# Mutations in a minibinder against a bacterial GyrI-like protein

The target was a bacterial GyrI-like domain-containing protein.

Target sequence: MSPHIKLLPPKKLIGMSIDTSIADYGAPGLWQRFMPQVKSIENKIGGEKYSIQIYDKLFSYSDFHPKLVFKYWAATEVQSFESVPKEMETLELPGGKYAVFIHKGTMANFQKTLNFIHLKWLPDSEFELDHRPHFEVLDYRYLGPQNPESQEEVWVPIK

Starting binder sequence: MSEEERERKEELREELEEALDEILDLFELIKRRARERGGKLNKSEVFAALELYKSVQLMKKLLPYIPDVDKIEEKVEILEEEFDEIKEIVRKQ

This is the structural model for those sequences.
Amino acid sequence: MSPHIKLLPPKKLIGMSIDTSIADYGAPGLWQRFMPQVKSIENKIGGEKYSIQIYDKLFSYSDFHPKLVFKYWAATEVQSFESVPKEMETLELPGGKYAVFIHKGTMANFQKTLNFIHLKWLPDSEFELDHRPHFEVLDYRYLGPQNPESQEEVWVPIK
Amino acid sequence: MSEEERERKEELREELEEALDEILDLFELIKRRARERGGKLNKSEVFAALELYKSVQLMKKLLPYIPDVDKIEEKVEILEEEFDEIKEIVRKQ
């Protein structure tokens, strides 16, 4: 499995966020709240959805544990922040270099894709993991978490 | 319980055992890499360890629905101990 190396321009996103952890993972509930309200977002660019994980500098190698809190976002890209729905927030996603992988399969198999990226591909590559958001892009190829033909893009920040 | 349901539960048990064995191998790989680098893990290895631990915890939630789980429970306990060692490596660096 080989990624495409891409340079991402900065993106403007509108969505919803929560503070969460692996031990008390809240992403499914966030998507249940976000999806019914997506049509209220004006000036959307495309139909893609963004699943974004942001670790602050407290998640250094010395502070790691399963209850470490990180910011999780469900979002869509917009042209401007002129019209932000009342229950939503803005995020500027920084640009830069990414390794982009395609996950094909169910969400239950997603871990195998991440293990390959972090334990096999990245260590053998010329790149290192960068301190920028990690995210997945859900587009027309995404068919739901239980469909084995579903595909999604996995964007890994590299330097 | 029907014979078909029993067969399906036995297949799930075998899948869980295989998955737990694979996770153990990956925790050992992570620990070996730390030893090779003076007790340090990079961010990528830390993320992988977190995701592996999450998988172990989700598999634990399936155990009440599976017959004859004593060996699987032992494997889960071993994996939780292995993860605690990885946590200590990360905490010290």
């Amino acid at each position: 499995m080989s990624p495409h190396i891409k340079l991402l321009p900065p993106k403007k996103l509108i969505g919803m966020s929560i503070d969460t952890s692996i031990a008390d993972y809240g992403a499914p509930g966030l998507w249940q709240r976000f999806m019914p309200q997506v049509k209220s977002i004006e000036n959307k660019i495309g139909g893609e959805k963004y699943s974004i994980q942001i670790y602050d500098k407290l998640f250094s190698y010395s502070d790691f544990h399963p209850k470490l809190v990180f910011k999780y976002w469900a979002a869509t890209e917009v042209q401007s922040f002129e019209s932000v729905p009342k229950e939503m927030e803005t995020l500027e996603l920084p640009g830069g270099k990414y390794a982009v992988f395609i996950h094909k399969g169910t969400m239950a198999n997603f871990q195998k894709t991440l293990n390959f990226i972090h334990l096999k591909w990245l260590p053998d590559s010329e790149f290192e993991l960068d301190h920028r958001p990690h995210f997945e892009v859900l587009d027309y190829r995404y068919l739901g978490p239980q469909n084995p033909e579903s595909q999604e893009e996995v964007w890994v920040p590299i330097k | 319980m029907s014979e078909e349901e029993r067969e399906r539960k036995e297949e799930l048990r075998e899948e869980l055992e295989e998955a737990l064995d694979e996770i153990l191998d990956l925790f050992e790989l992570i620990k070996r890499r730390a030893r090779e680098r003076g007790g340090k893990l990079n961010k990528s290895e830390v993320f992988a360890a977190l995701e592996l631990y999450k998988s172990v915890q989700l598999m634990k939630k399936l155990l009440p629905y599976i017959p004859d789980v004593d060996k699987i429970e032992e494997k889960v306990e071993i994996l939780e101990e292995e993860f605690d060692e990885i946590k200590e490596i990360v905490r010290k660096q």

All structures and binding effects described here were predicted by computation, and none was measured.

## The loop and nearby helix positions

Trial 1 gave the binder valine in place of Leu41, a loop residue grazing target Tyr61, and proline in place of Glu51, which lay against target Leu114 from helix 2. The pair was computed to be roughly neutral, so the starting design remained the parent, the best design so far. Val41 made no lasting contact and Pro51 met target Gln111, suggesting that neither original side chain was essential.

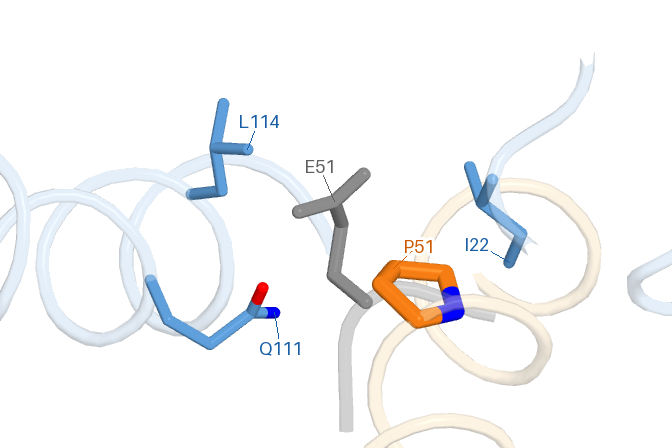
Proline in place of Glu51 (old side chain gray, new orange), with target Ile22, Gln111 and Leu114 in blue. Throughout, dashed lines are the polar contacts of just the one model drawn; the description keeps to bonds found in a majority of the models.

Trial 2 combined tyrosine in place of Leu41 with leucine in place of Arg33, a helix 1 residue hydrogen-bonded to the backbone of target Leu119. The computed effect was unfavorable. No reliable pose emerged, but leucine's side chain cannot form that bond, which may have mattered.

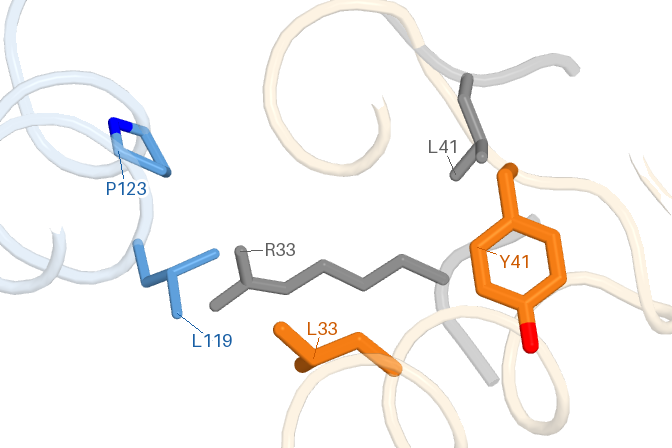
Leucine in place of Arg33 and tyrosine in place of Leu41, with target Leu119 and Pro123.

In trial 3, histidine in place of Leu41 accompanied tyrosine in place of Gln93, the binder's C-terminal residue, which rested on target Tyr61. This too was computed to be unfavorable. The placement was uncertain, leaving no contacts to explain the result.

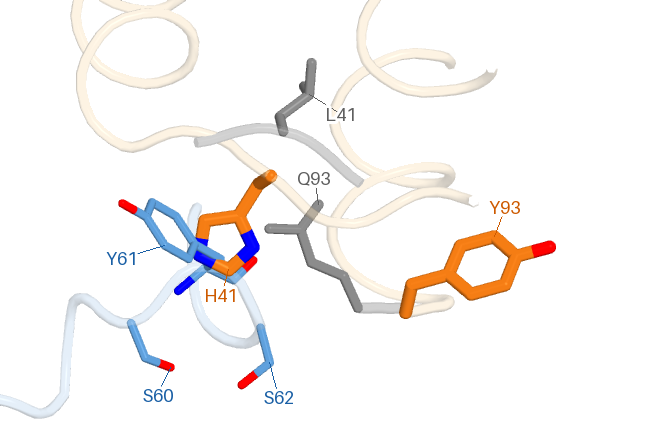
Tyrosine in place of Gln93 and histidine in place of Leu41, overlaid on the parent's pose, with target Ser60, Tyr61 and Ser62.

Trial 4 introduced phenylalanine in place of Arg33 and glutamate in place of Lys54, which lay along target Ile22 and Tyr25 from helix 2. The mutations were computed to be unfavorable, and the binder's position was unresolved. Losing the arginine's hydrogen bond or reversing the lysine's charge could have been responsible.

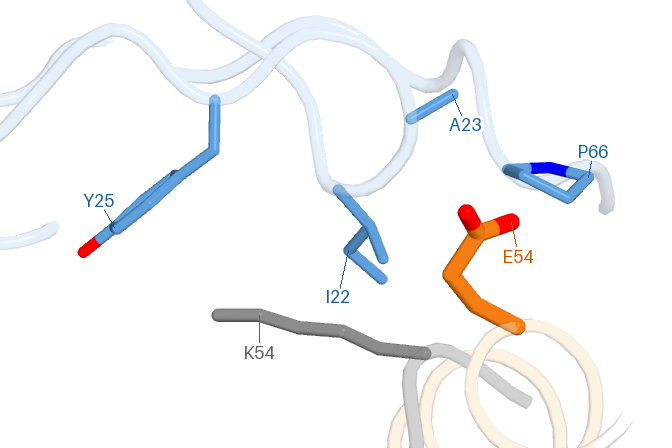
Glutamate in place of Lys54, with target Ile22, Ala23, Tyr25 and Pro66.

## Helices 2 and 3 at the target's aromatic residues

Trial 5 placed lysine in place of Glu7, a helix 1 residue with no persistent target contact, and tryptophan in place of Leu50, which touched target Ile22 and Phe64 from helix 2. The variant was computed to be favorable and became the parent. Trp50 kept both contacts, reached target His65 and Leu68, and hydrogen-bonded to target Tyr55. Binder Lys54 also gained a hydrogen bond to target Gln53. Since Lys7 remained out of contact, the likelier contributor was the indole, which can fill a broad hydrophobic site while donating a hydrogen bond.

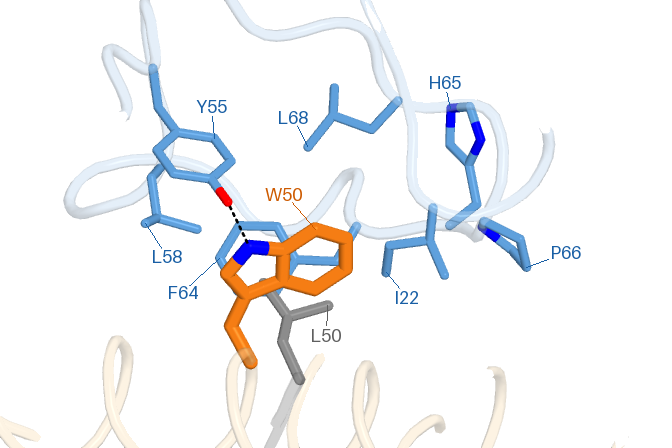
Tryptophan in place of Leu50, with target Ile22, Tyr55, Leu58, Phe64, His65, Pro66 and Leu68.

Trial 6 tested lysine in place of Glu45, which brushed target Leu119, and isoleucine in place of Val90, a helix 3 residue against target Tyr61 and Ser62. Computation rated the pair unfavorable. Both new residues kept the same neighbors, but binder Arg33 lost its bond to the target backbone, a loss that small gains elsewhere may not have offset.

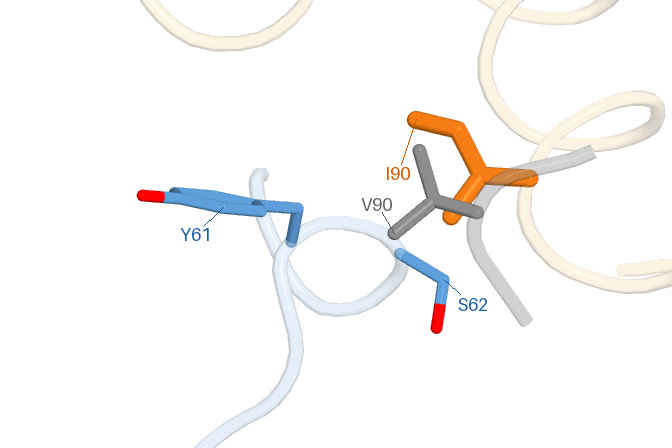
Isoleucine in place of Val90, with target Tyr61 and Ser62.

Trial 7 used methionine in place of Phe47, which contacted target His118 and His134, and valine in place of Phe83, which sat on target Phe64. Little change was computed, and the parent was retained. Met47 kept only His118 and Val83 made slight contact, but binder Ala49 and Tyr53 now met target Phe64, perhaps compensating.

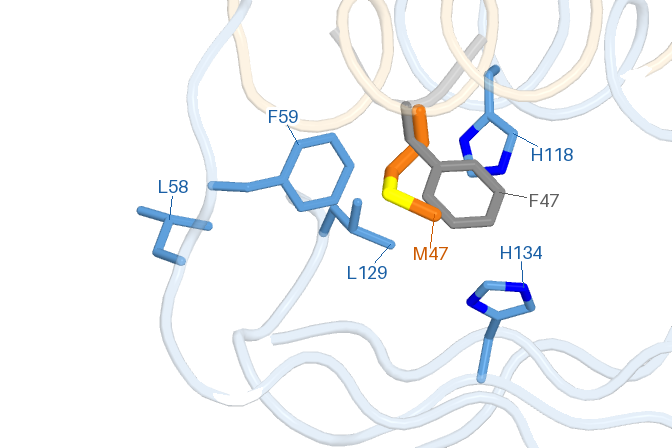
Methionine in place of Phe47, with target Leu58, Phe59, His118, Leu129 and His134.

Trial 8 had histidine in place of Trp50, the indole bonded to target Tyr55, and tyrosine in place of Lys54, which touched target Ile22 and hydrogen-bonded to target Gln53 and Tyr55. The computed outcome was unfavorable, with no dependable pose. Histidine offers less hydrophobic surface than tryptophan, and tyrosine lacks lysine's flexible, charged tip, so either could have contributed.

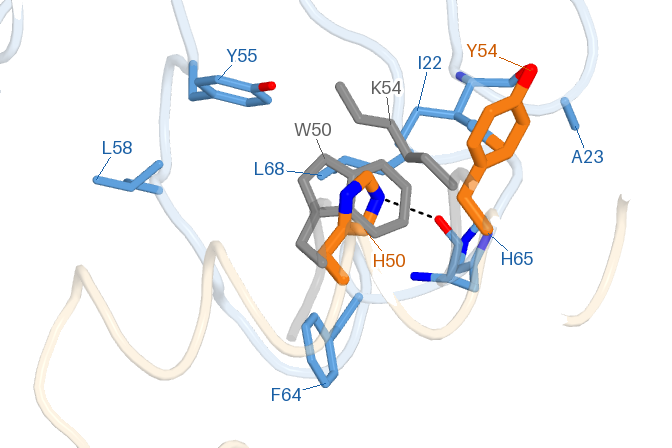
Histidine in place of Trp50 and tyrosine in place of Lys54, with target Ile22, Tyr55, Phe64 and neighbors.

Trial 9 paired leucine in place of Lys54 with aspartate in place of Lys87, a helix 3 residue hydrogen-bonded to the backbone of target Phe64. These mutations were computed to be unfavorable. The complex could not be modelled with confidence, although both removed a hydrogen-bond donor and a positive charge.

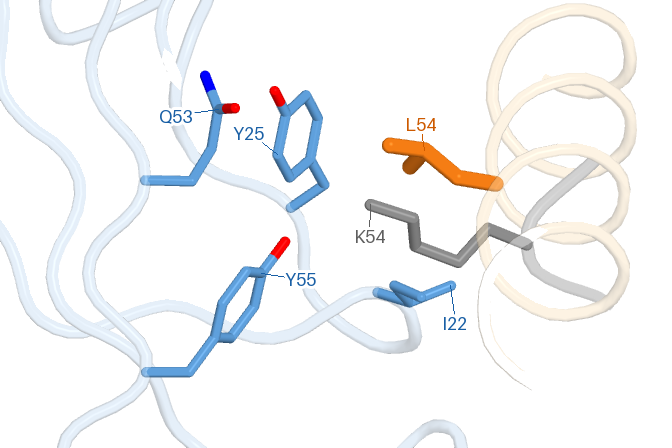
Leucine in place of Lys54, with target Ile22, Tyr25, Gln53 and Tyr55.

## The target helix around His118 and the adjoining surface

Trial 10 brought methionine in place of Arg33 and tyrosine in place of Ser44, which hydrogen-bonded to both the backbone and side chain of target His118. The variant was computed to be unfavorable and had no well-defined pose. Methionine cannot reproduce the arginine's bond, and tyrosine may have been too bulky for the serine's site.

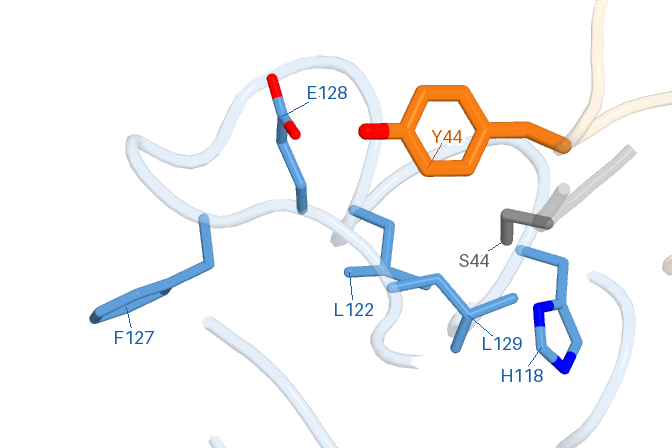
Tyrosine in place of Ser44, with target His118, Leu122, Phe127, Glu128 and Leu129.

Trial 11 examined serine in place of Phe47, the ring beside target His118 and His134, with phenylalanine in place of Trp50. The computed effect was strongly unfavorable. No trustworthy pose resulted; shrinking both side chains probably removed much hydrophobic contact, along with the indole's bond to target Tyr55.

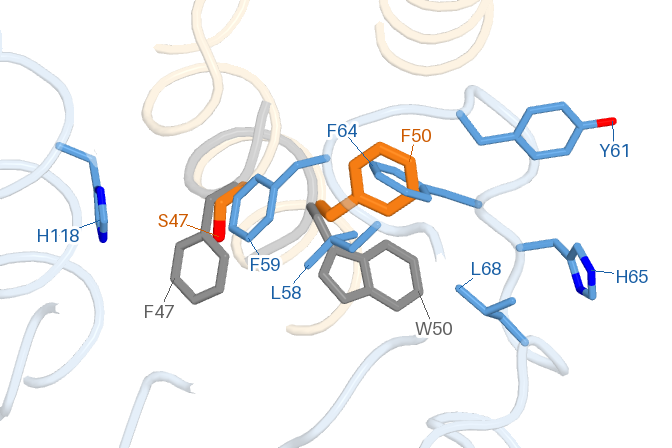
Phenylalanine in place of Trp50 and serine in place of Phe47, overlaid on the parent's pose, with target Tyr61, Phe64, His118 and neighbors.

Trial 12 put arginine in place of both Glu51, next to target Leu114, and Lys54, bonded to target Gln53 and Tyr55. It was computed to be unfavorable, and the placement was again unclear. Positive charge at position 54 was thus insufficient in this pairing, possibly because two large, like-charged groups crowded each other.

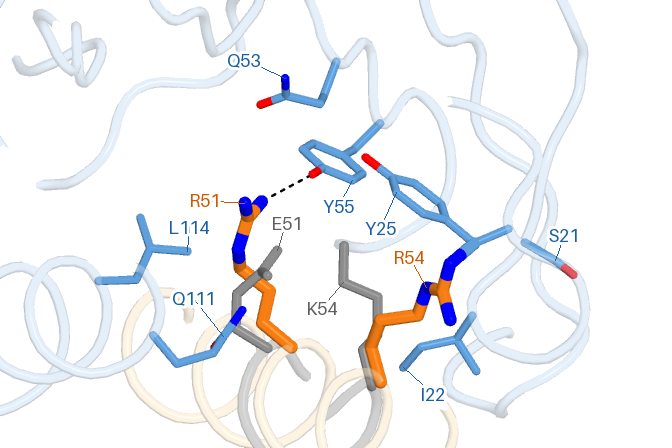
Arginine in place of Glu51 and Lys54, with target Ile22, Gln53, Tyr55, Leu114 and neighbors.

Trial 13 joined isoleucine in place of Glu45, at the edge of target Leu119, to glycine in place of Tyr53, which covered target His65 and Pro66. An unfavorable effect was computed, without a settled pose. Glycine removes the ring and tends to destabilize helices, either of which could account for this.

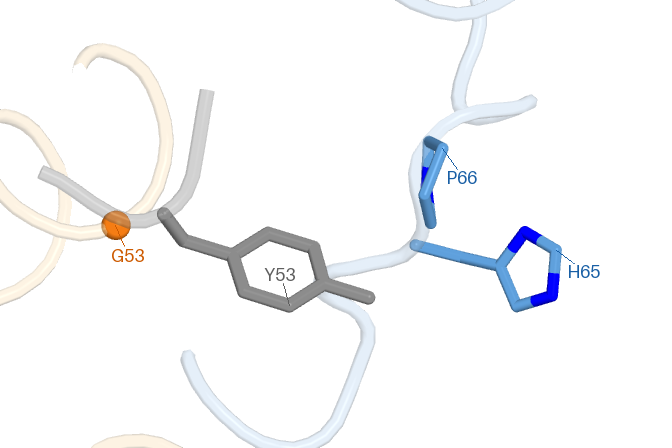
Glycine in place of Tyr53, with target His65 and Pro66.

In trial 14, the binder received alanine in place of Glu22, a helix 1 residue just reaching target Lys112, and aspartate in place of Glu51, beside target Leu114. The pair was computed to be unfavorable. No pose was credible, and the lost Glu51 side chain alone is a doubtful explanation, since proline had been tolerated there.

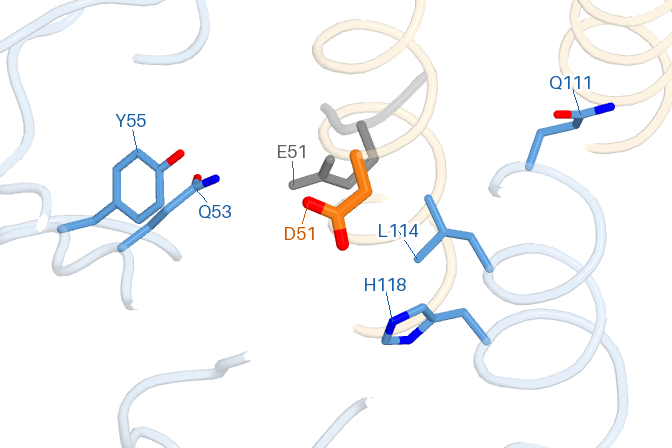
Aspartate in place of Glu51, with target Gln53, Tyr55, Gln111, Leu114 and His118.

Trial 15 combined asparagine in place of Ser44, the partner of target His118, with glycine in place of Leu52, which touched target Gln111 and Asn115. The result was computed to be about neutral, leaving the parent unchanged. Asn44 gave up the hydrogen bonds and leaned on target Leu122, while Gly52 only skimmed Gln111. New contacts from binder Glu22, Ile23 and Leu58 may have balanced the losses.

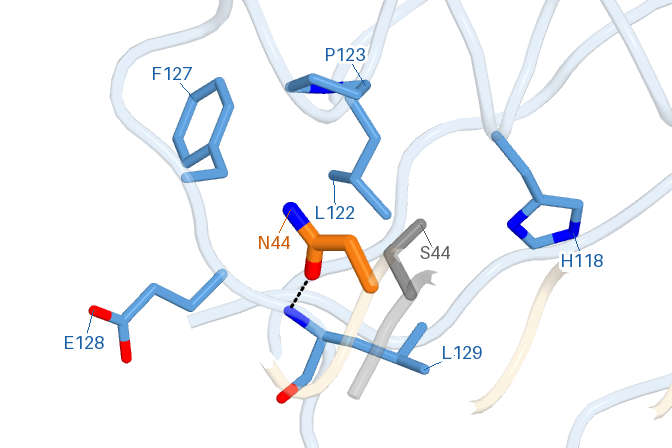
Asparagine in place of Ser44, with target His118, Leu122 and neighbors.

## The flanks of the interface

Trial 16 introduced phenylalanine in place of Glu22, marginally in contact with target Lys112, and proline in place of Lys43, which lay near the like-charged target Lys159. The variant was computed to be strongly favorable and became the parent. Phe22 spread across target Gln111, Lys112 and Asn115, while Pro43 lightly touched target Leu129. Added buried surface and relief of charge repulsion were both plausible causes, and proline generally suits the start of a helix.

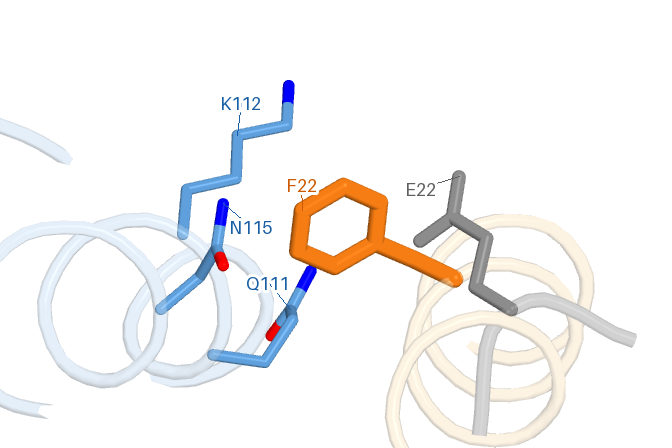
Phenylalanine in place of Glu22, with target Gln111, Lys112 and Asn115.

Trial 17 tested tyrosine in place of Ala19, a helix 1 residue grazing target Ala108 and Gln111, and histidine in place of Arg91, a helix 3 residue grazing target Ser62. The computed outcome was strongly unfavorable. His91 stayed peripheral, whereas Tyr19 contacted target Gln111, which binder Phe22 and Ile23 no longer reached. The added ring may have displaced these neighbors.

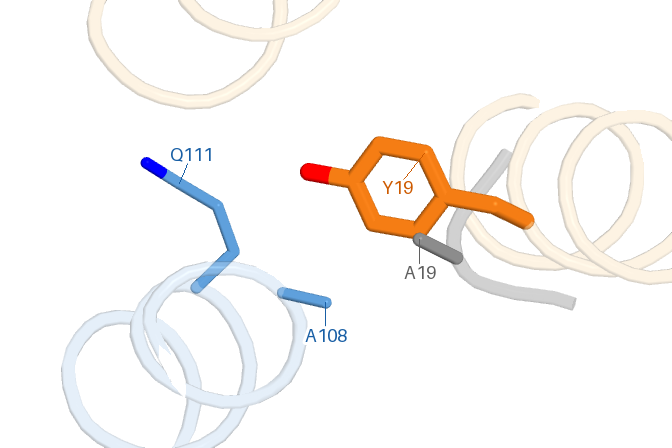
Tyrosine in place of Ala19, with target Ala108 and Gln111.

Trial 18 used arginine in place of Lys61, a helix 2 residue hydrogen-bonded to the backbone of target Ala23, and alanine in place of Lys87, which touched target Ser62 and bonded to the backbone of target Phe64. The mutations were computed to be strongly favorable and were carried forward. Arg61 bonded to the backbone of target Tyr25 and lay against target Pro28, and Ala87 rested on Phe64. Binder Val46 also reached target Phe64, and Phe47 reached target Tyr55 and Leu58. Arginine's reach and alanine's small size may together have let the helices seat better, despite the loss of Lys54's bond to target Gln53.

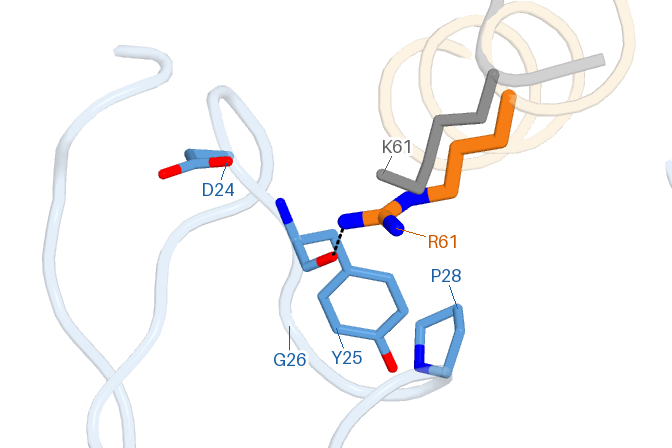
Arginine in place of Lys61, with the parent overlaid on the new pose beside target Asp24, Tyr25, Gly26 and Pro28.

## The interface as a whole

The best design came from trial 18 and carried Lys7, Phe22, Pro43, Trp50, Arg61 and Ala87. It was computed to be far more favorable than the start, with a confidently predicted interface.

Final binder sequence: MSEEERKRKEELREELEEALDFILDLFELIKRRARERGGKLNPSEVFAAWELYKSVQLMKRLLPYIPDVDKIEEKVEILEEEFDEIAEIVRKQ

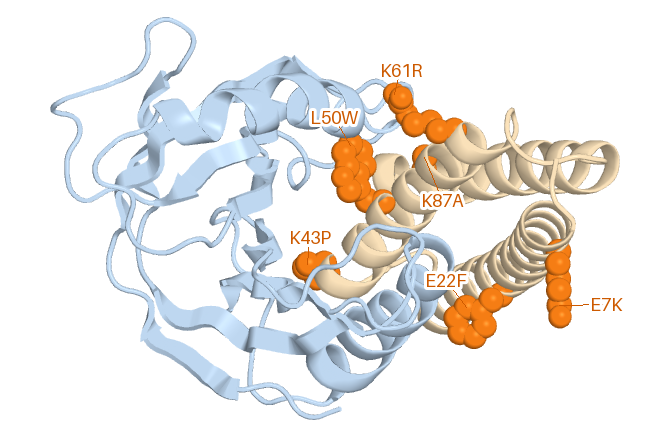
The final complex, with the target pale blue, the binder pale orange and the side chains that differ from the start as orange spheres.

Because mutations came in pairs, the preferences at individual positions remain inferences. The predictions favored a hydrophobic center on binder helix 2. Tryptophan at 50 filled the site formed by target Ile22, Tyr55, Leu58, Phe64, Leu68 and Phe70, and phenylalanine at 47 lay beside target His118, where methionine was tolerated. On the flanks, they favored an aromatic ring at binder position 22 over target Gln111, Lys112 and Asn115, proline rather than lysine at 43, and alanine at 87 against target Phe64.

Among the binder's polar residues, the predictions favored arginines at 33 and 61, bonded to the backbones of target Leu119 and Tyr25, and lysine at 54 along target Ile22 and Tyr25. Every variant that replaced Arg33 or Lys54 was computed to be unfavorable. They also argued against bulky rings at binder positions 19, 41 and 44, smaller rings at 50, serine at 47, glycine at 53 and aspartate at 87.